Side-chain swaps in a minibinder against a WbuC cupin domain

The target is a bacterial protein containing a WbuC domain, a metalloprotein of the cupin fold. The site considered here is built from strands, their neighbouring loops and a little helix. The binder is a helical chain of 63 residues.

Target sequence: MRLNKLNDEVLVADEPIVRLSSGDIASLKQQALANPRRRIRVCTHPDTNDRLHEMLIVHTRGTYVRPHKHLNKSESVHIIEGEVDVVFLDDAGAVIDVVRLGDFRSGREFYCRANLPLYHTLLITTEFLVFHEITNGPFRREDSVFATWAPEESNTVACAEFQARVAREAASHA

Starting binder: RKFSPKEMDQYADWLQELYRIMAAAGNSENAKKAGNLSREELYEMVENMSDKELFALEMAFSG

The predicted pose of the binder on its target:
């Protein structure tokens, strides 16, 4: 399948019918490992004005997903491969819920949808996490908000400490 | 194209963070750029970005 590169972490499908195979996933995993942040995504919608935005996303164990929320949007995820805890946090950064996801054969739930803007992050427990994310479009610059209490990604020590704290709190949420 | 102050600050923060991340990966040009960009220079760069570039920047920093 033909993919156009917007940057090292963001590819865009450029076909009227978009198809992704296990071979495409294997290629994306190799690209993710070569990236400084060890992640990559494919955007399958044709442009930012589309009303349905869909991404196939590859993360790795330890990927820091800076806590964020999407204003005026719903978001759902379907796990294709791997396991992850989706951690929801309040405005003060306290853990309020944990959704434990895995692929269809894992025995975990494989789907999660958030119908309201909550801060969230991911605790990835497998070497790779491959998932399909859906959100409503069109793209608007003001719709994504990073949490002010969350460390900047370039501060790797603070990120590791933050992830360790969130992991401890999430463990107490059965 | 006009940005609200909040939009401008958000994209400028993401752009600065991108350069910091690339500098941490050992690229000496990005290290120099990350240390030398003023807030005003970041704003000017953001103002000159296309919608595709802004989208790619957001996607790089979204979950």

Every structure and binding verdict here comes from computation, not experiment. Each design modifies the current lead, initially the starting binder, which has no reliable pose. Swapped residues are the binder's, and the residues they touch are the target's.

The first design makes Glu7→Tyr in helix 1 and Met59→Trp in helix 4, neither with known contacts. The predicted effect on binding is neutral. The added aromatic rings leave the pose unsettled, and both are dropped.

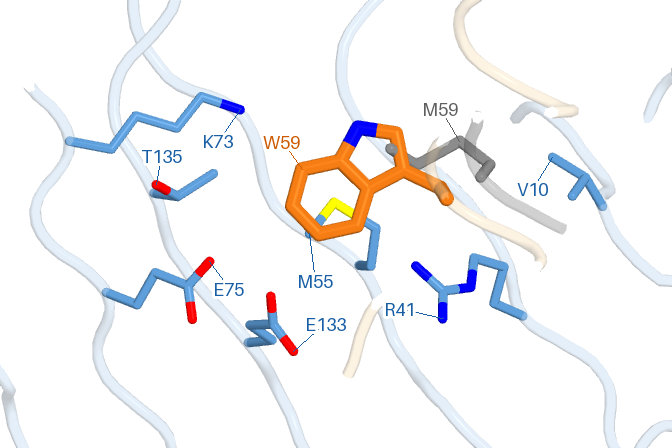
Met59→Trp near target Val10, Arg41 and Met55, with the old side chain gray, the new one orange and target residues blue. The close-ups each come from a single predicted structure, whose polar contacts are dashed; the text follows the consensus of the predictions, so the two can differ.

Phe61→Tyr adds a hydroxyl to a helix 4 ring with no assigned partner. Assessed in the model, this binder performs like the current lead. Its placement stays uncertain, so Phe61 remains.

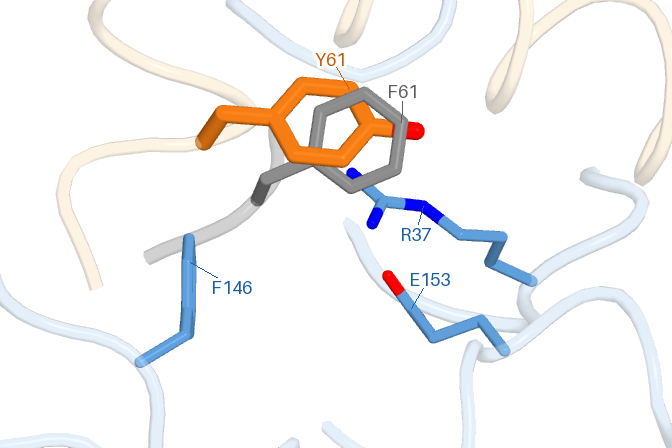
Phe61→Tyr near target Arg37, Phe146 and Glu153.

Arg1→Ile removes a charged side chain from the N-terminal loop. The model suggests that this does not affect recognition of the target. No dependable pose appears, and Arg1 stays.

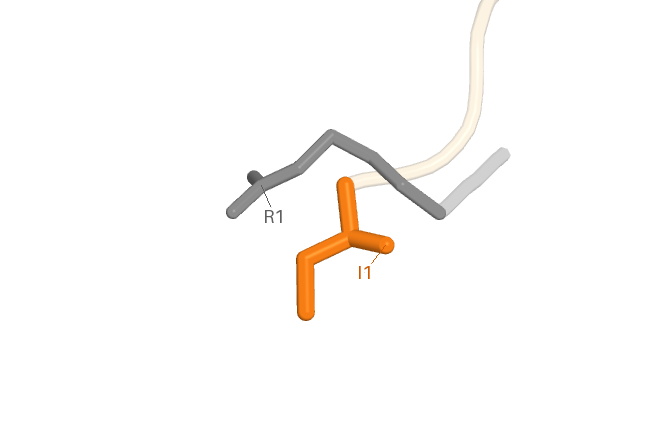
Arg1→Ile, with the old binder laid onto the new pose and no target residue close enough to draw.

Glu58→Arg reverses a charge in helix 4, while Gly63→Ser enlarges the C-terminal residue. Predicted target engagement is comparable to the current lead's. Contacts are unreadable before and after, and neither swap is kept.

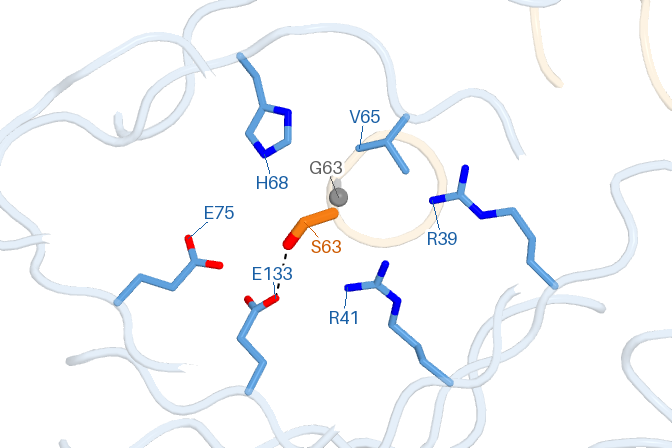
Gly63→Ser near target Arg39, Arg41 and His68.

Phe55→Pro replaces an aromatic residue in helix 4, again without established contacts. Per the model, binding moves downward, and the swap is discarded. No trustworthy pose explains this, though proline lacks a backbone NH and may disturb the helix.

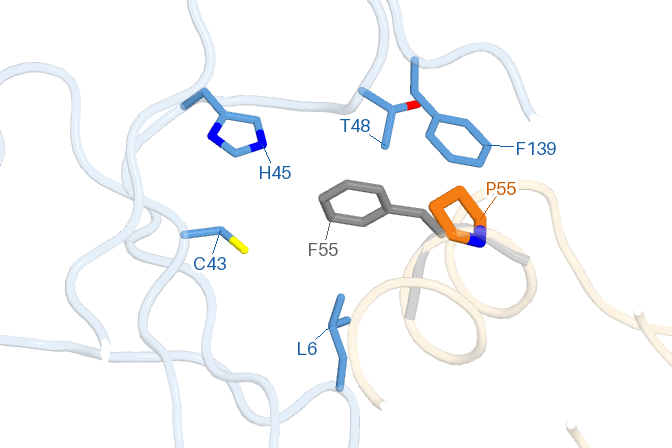
Phe55→Pro near target Leu6, Cys43, His45 and Thr48.

Lys2→Gln neutralizes a side chain in the N-terminal loop. This leaves predicted affinity about unchanged. The binder still finds no definite position, so Lys2 stays.

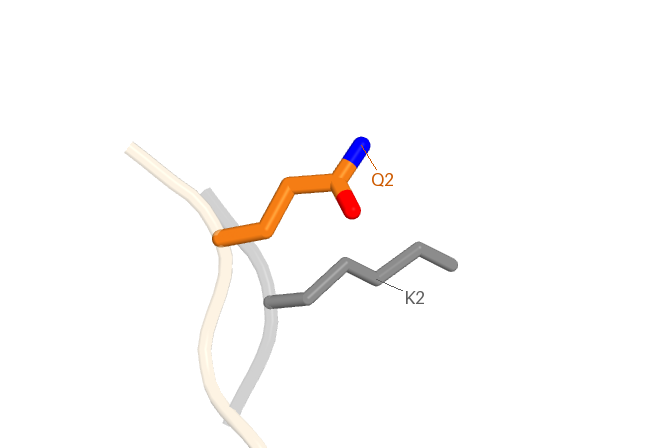
Lys2→Gln, with no target residue close enough to draw.

Met22→Phe and Ala56→Phe put rings on helices 1 and 4, where partners are still unknown. The computed effect on binding is neutral. The extra hydrophobic surface does not settle the pose and is not retained.

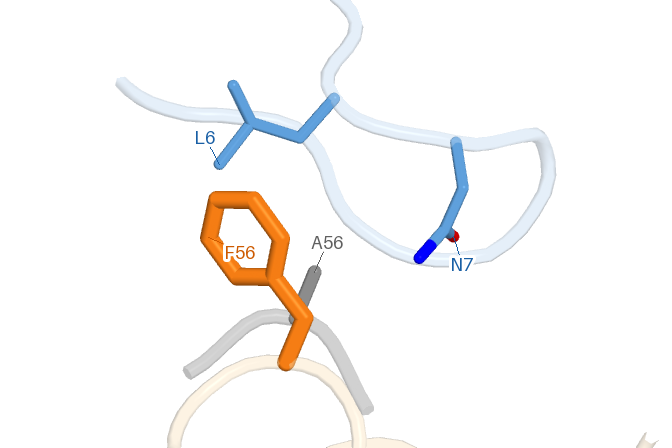
Ala56→Phe near target Leu6 and Asn7.

Phe61→Ile trades the unplaced helix 4 ring for a branched aliphatic side chain. In the model, this binder outperforms the current lead and replaces it. A credible pose appears, with Ile61 against target Phe146. Since tyrosine made no difference here, a compact hydrophobe probably fits better than a ring.

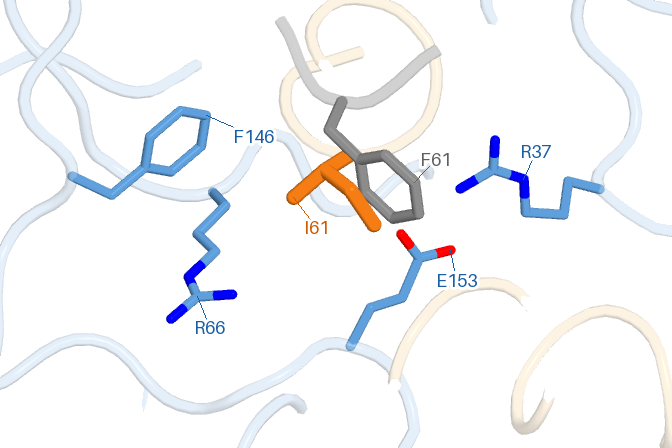
Phe61→Ile near target Arg37 and Phe146.

Tyr11→Asp and Met22→His both change helix 1, where Tyr11 rests on target Arg141 and Met22 only grazes Glu9 and Arg37. The model suggests that the pair hinders recognition, so it is dropped. The pose becomes unreliable. Losing the ring against arginine may matter, but neither swap is isolated.

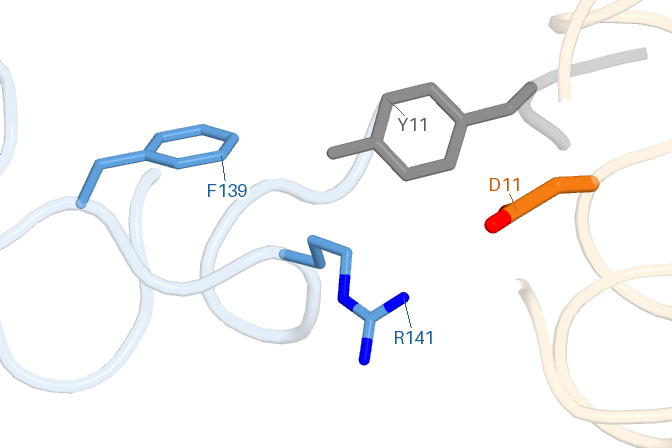
Tyr11→Asp, laid onto the earlier pose, near target Phe139 and Arg141.

Ser62→Ala removes a hydroxyl from a helix 4 residue touching target His68 and Phe146. Modelled engagement is comparable to the current lead's, and Ser62 stays. Alanine keeps that packing and adds a backbone-to-backbone hydrogen bond with Arg66, so the hydroxyl seems dispensable.

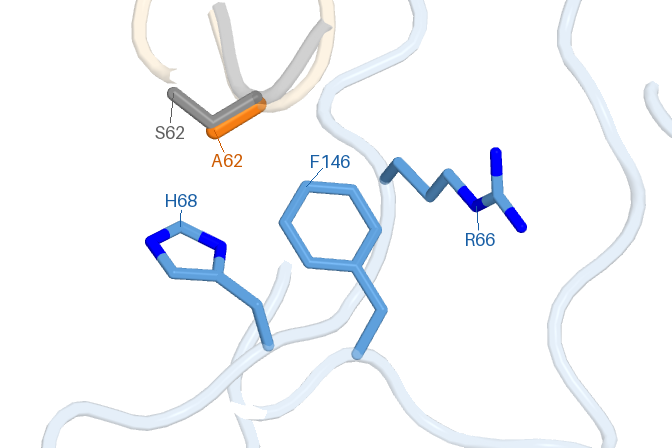
Ser62→Ala near target Arg66, His68 and Phe146.

Leu54→Lys and Phe55→Arg put positive charges on helix 4. Leu54 lies against target Phe139 and Arg141, and Phe55 against Thr48 and Phe139. Predicted binding moves downward, and both are set aside. The binder loses its defined placement, plausibly because charges suit this hydrophobic packing poorly, especially beside Arg141.

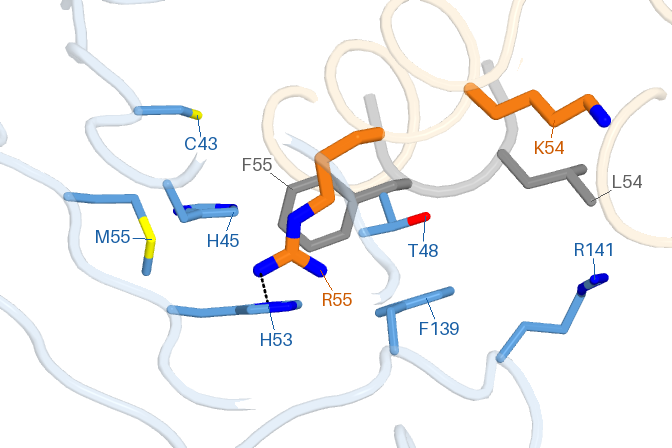
Leu54→Lys and Phe55→Arg near target Thr48, Phe139 and Arg141.

Trp14→Phe shrinks a helix 1 ring that sits on target Phe146. This raises predicted affinity and gives a new lead. Phe14 still touches Phe146, but the pose shifts: binder Gln10, Tyr11 and Leu18 now meet target Arg141, Phe139 and Arg37, respectively. The N-terminus leaves Arg141, giving up packing and a hydrogen bond but also ending a like-charge approach by binder Arg1. The smaller ring may let helix 1 seat better.

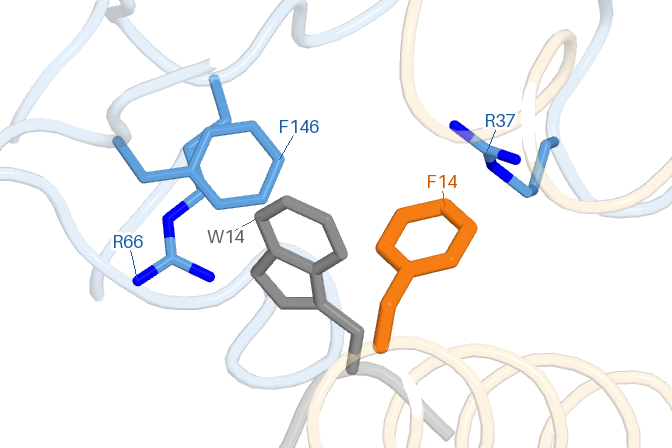
Trp14→Phe near target Arg37, Arg66 and Phe146.

Leu18→Gln and Ile21→Tyr alter helix 1 residues that both press on target Arg37, with Ile21 also reaching Glu153 and Ser154. The predicted effect is strongly negative, and the pair is discarded. No reliable pose survives. Arginine's aliphatic stem offers a surface for hydrophobic packing, which either added polarity or added bulk could spoil.

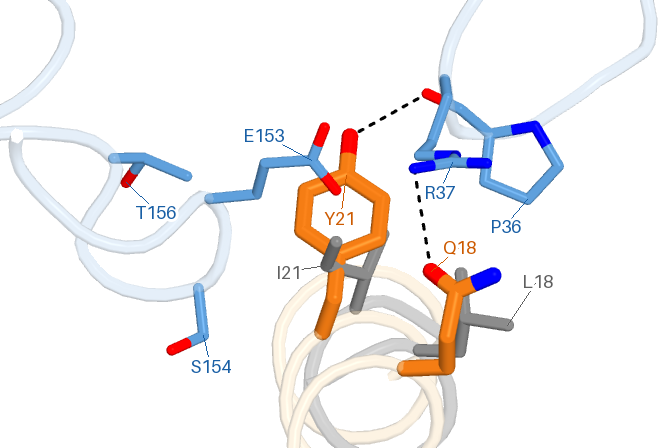
Leu18→Gln and Ile21→Tyr near target Arg37, Glu153 and Ser154.

Glu58→Gly removes a helix 4 side chain that hydrogen-bonds to target Thr48 and lies against it and Phe139. As modelled, this binder underperforms the current lead, so Glu58 stays. Glycine only brushes Phe139. Binder Phe14 and Met59 gain packing, while Tyr11, Ala25 and Phe55 lose some. Lost side-chain contact and a more flexible helix are both plausible causes.

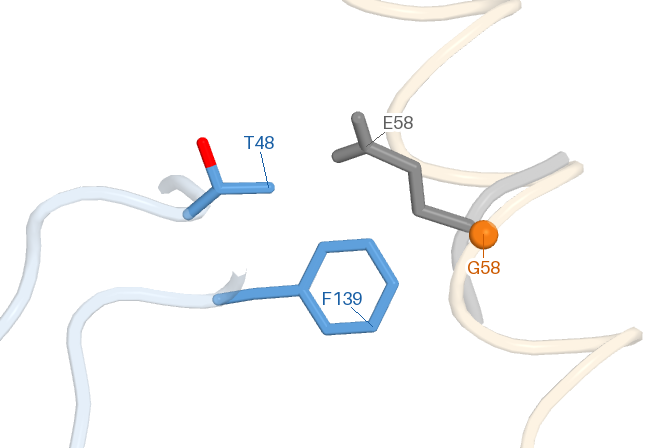
Glu58→Gly near target Thr48 and Phe139.

Glu17→Asp and Met22→Tyr follow in helix 1. Glu17 lies along target Glu152, Glu153 and Ser154, hydrogen-bonding to the Glu153 backbone, while Met22 skims Pro36. The model suggests that the pair enhances recognition, and both carry forward. Asp17 keeps that bond and adds bonds to the backbone and side chain of Ser154, despite sitting near the two glutamates. Tyr22 rests on Pro36 and hydrogen-bonds to Glu9. Either set of gains could be responsible.

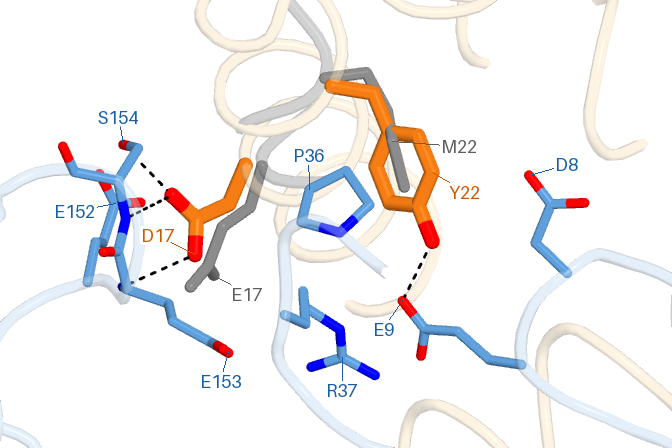
Glu17→Asp and Met22→Tyr near target Glu9, Pro36, Glu153 and Ser154.

Gly63→Asn enlarges the terminal residue, whose backbone hydrogen-bonds to target His59. Predicted engagement is reduced, and glycine is retained. The backbone bond moves to Arg41, while binder Gln10 and Phe14 lose their packing on Arg141 and Phe146. There may be too little room here for asparagine.

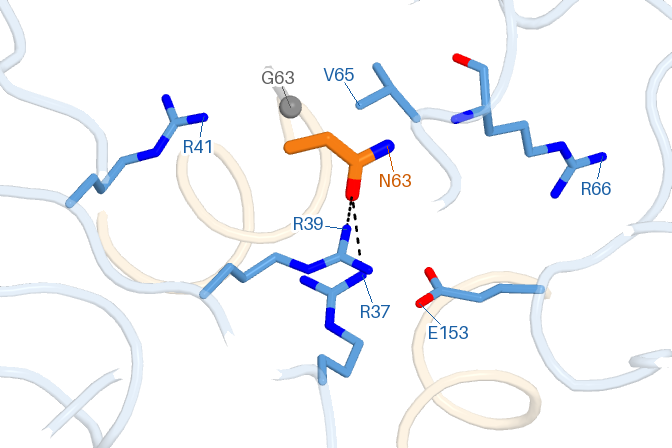
Gly63→Asn near target Arg37, Arg39 and Arg41.

Ala25→Val changes a helix 1 contact with target Pro36. It comes with Phe55→His, at a ring nestled among target Leu6, Val12, Cys43 and the His45–Thr48 loop. Per the model, binding moves downward, and neither is kept. Val25 still touches Pro36, but His55 meets only Thr48 and Phe139, and the pose shifts, returning the N-terminus to Arg141. Histidine may be too polar for the pocket, though valine could share the blame.

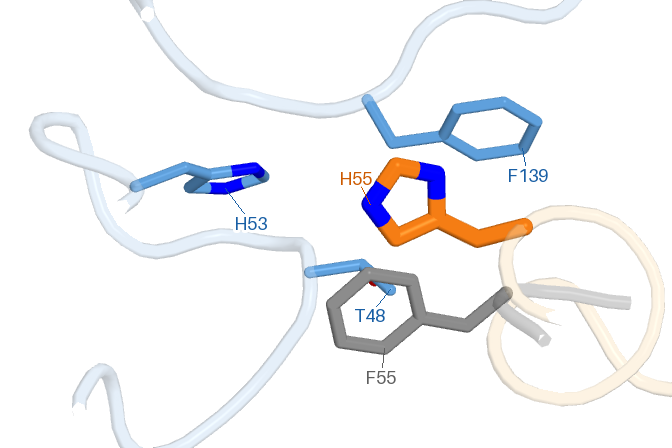
Phe55→His near target Thr48, His53 and Phe139, with the old binder laid onto the new pose.

Arg39→Met changes a helix 3 residue with no lasting target contact, and Ala60→Met a helix 4 residue whose backbone hydrogen-bonds to target Arg37. Together they raise predicted affinity and become the current lead. Met60 reaches target Glu9, while Met39 makes no consistent contact. The added packing is the visible explanation, but an indirect effect of Met39 remains possible.

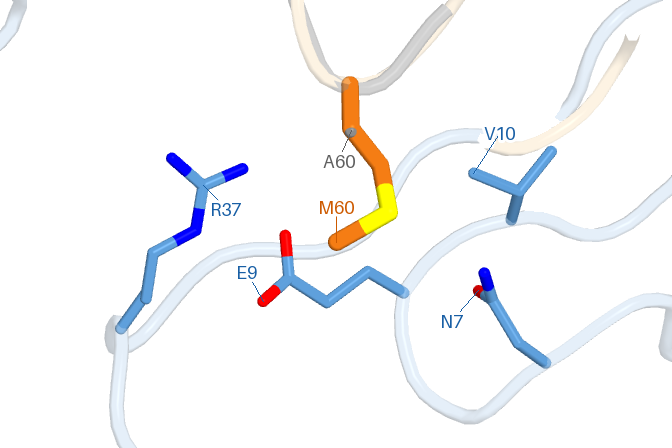
Ala60→Met near target Glu9, Val10 and Arg37.

Gln10→Asp and Glu58→Asp place short acids on helices 1 and 4. Gln10 touches target Arg141, while Glu58 hydrogen-bonds to Thr48 and rests on it and Phe139. The predicted effect is positive, and both are kept. Each aspartate forms a salt bridge with Arg141, and Asp58 retains Phe139 while releasing Thr48. Binder Lys6 gains hydrogen bonds to the Arg141 and Ser144 backbones, and Phe14 moves from Phe146 to Arg37. Tyr11 loses Phe139, and Tyr22 its bond to Glu9. Charge pairing probably outweighs these losses, though neither swap can be credited alone.

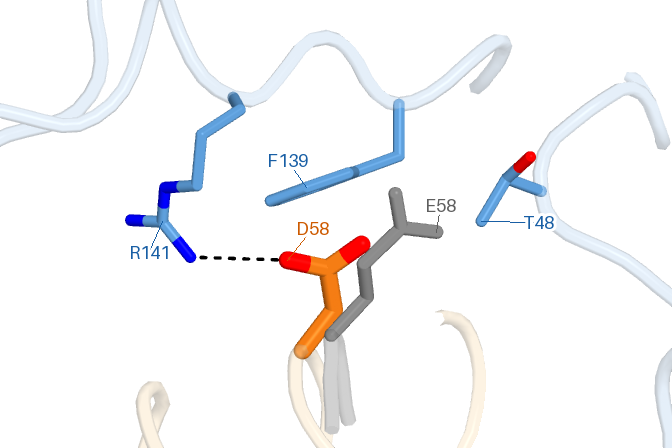
Glu58→Asp near target Thr48, Phe139 and Arg141.

This design is the best overall, with a confidently modelled interface and far better predicted binding than the start. It carries Gln10→Asp, Trp14→Phe, Glu17→Asp, Met22→Tyr, Arg39→Met, Glu58→Asp, Ala60→Met and Phe61→Ile.

Final binder: RKFSPKEMDDYADFLQDLYRIYAAAGNSENAKKAGNLSMEELYEMVENMSDKELFALDMMISG

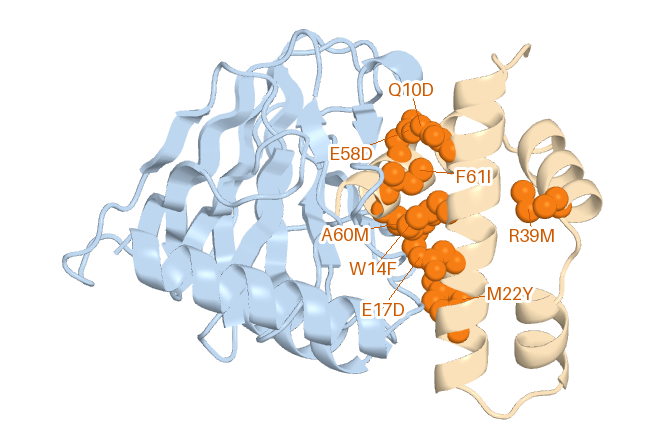
The final complex, with the target pale blue, the binder pale orange and side chains that differ from the start as orange spheres.

Against this target, the predictions favor hydrophobic packing from helices 1 and 4, bordered by short acids. On helix 4, they favor phenylalanine at 55, against target Leu6, Cys43 and the His45–Thr48 loop, and a compact hydrophobe at 61, against Phe146. Binder Ala56, Met59 and Met60 extend this face around target Glu9 and Val10. On helix 1, Phe14, Leu18 and Ile21 cover target Arg37, while Tyr11 meets Arg141 and Tyr22 meets Pro36. Aspartates at 10 and 58 pair with Arg141, another at 17 hydrogen-bonds to the Glu153–Ser154 loop, and Gly63 bonds through its backbone to target Arg39 and His59.

The predictions disfavor proline at 55, glycine at 58 and asparagine at 63, and prefer smaller side chains to tryptophan at 14 or a ring at 61. On the evidence of paired swaps only, they also argue against charged or polar replacements at 11, 18, 54 and 55, and against a bulky ring at 21.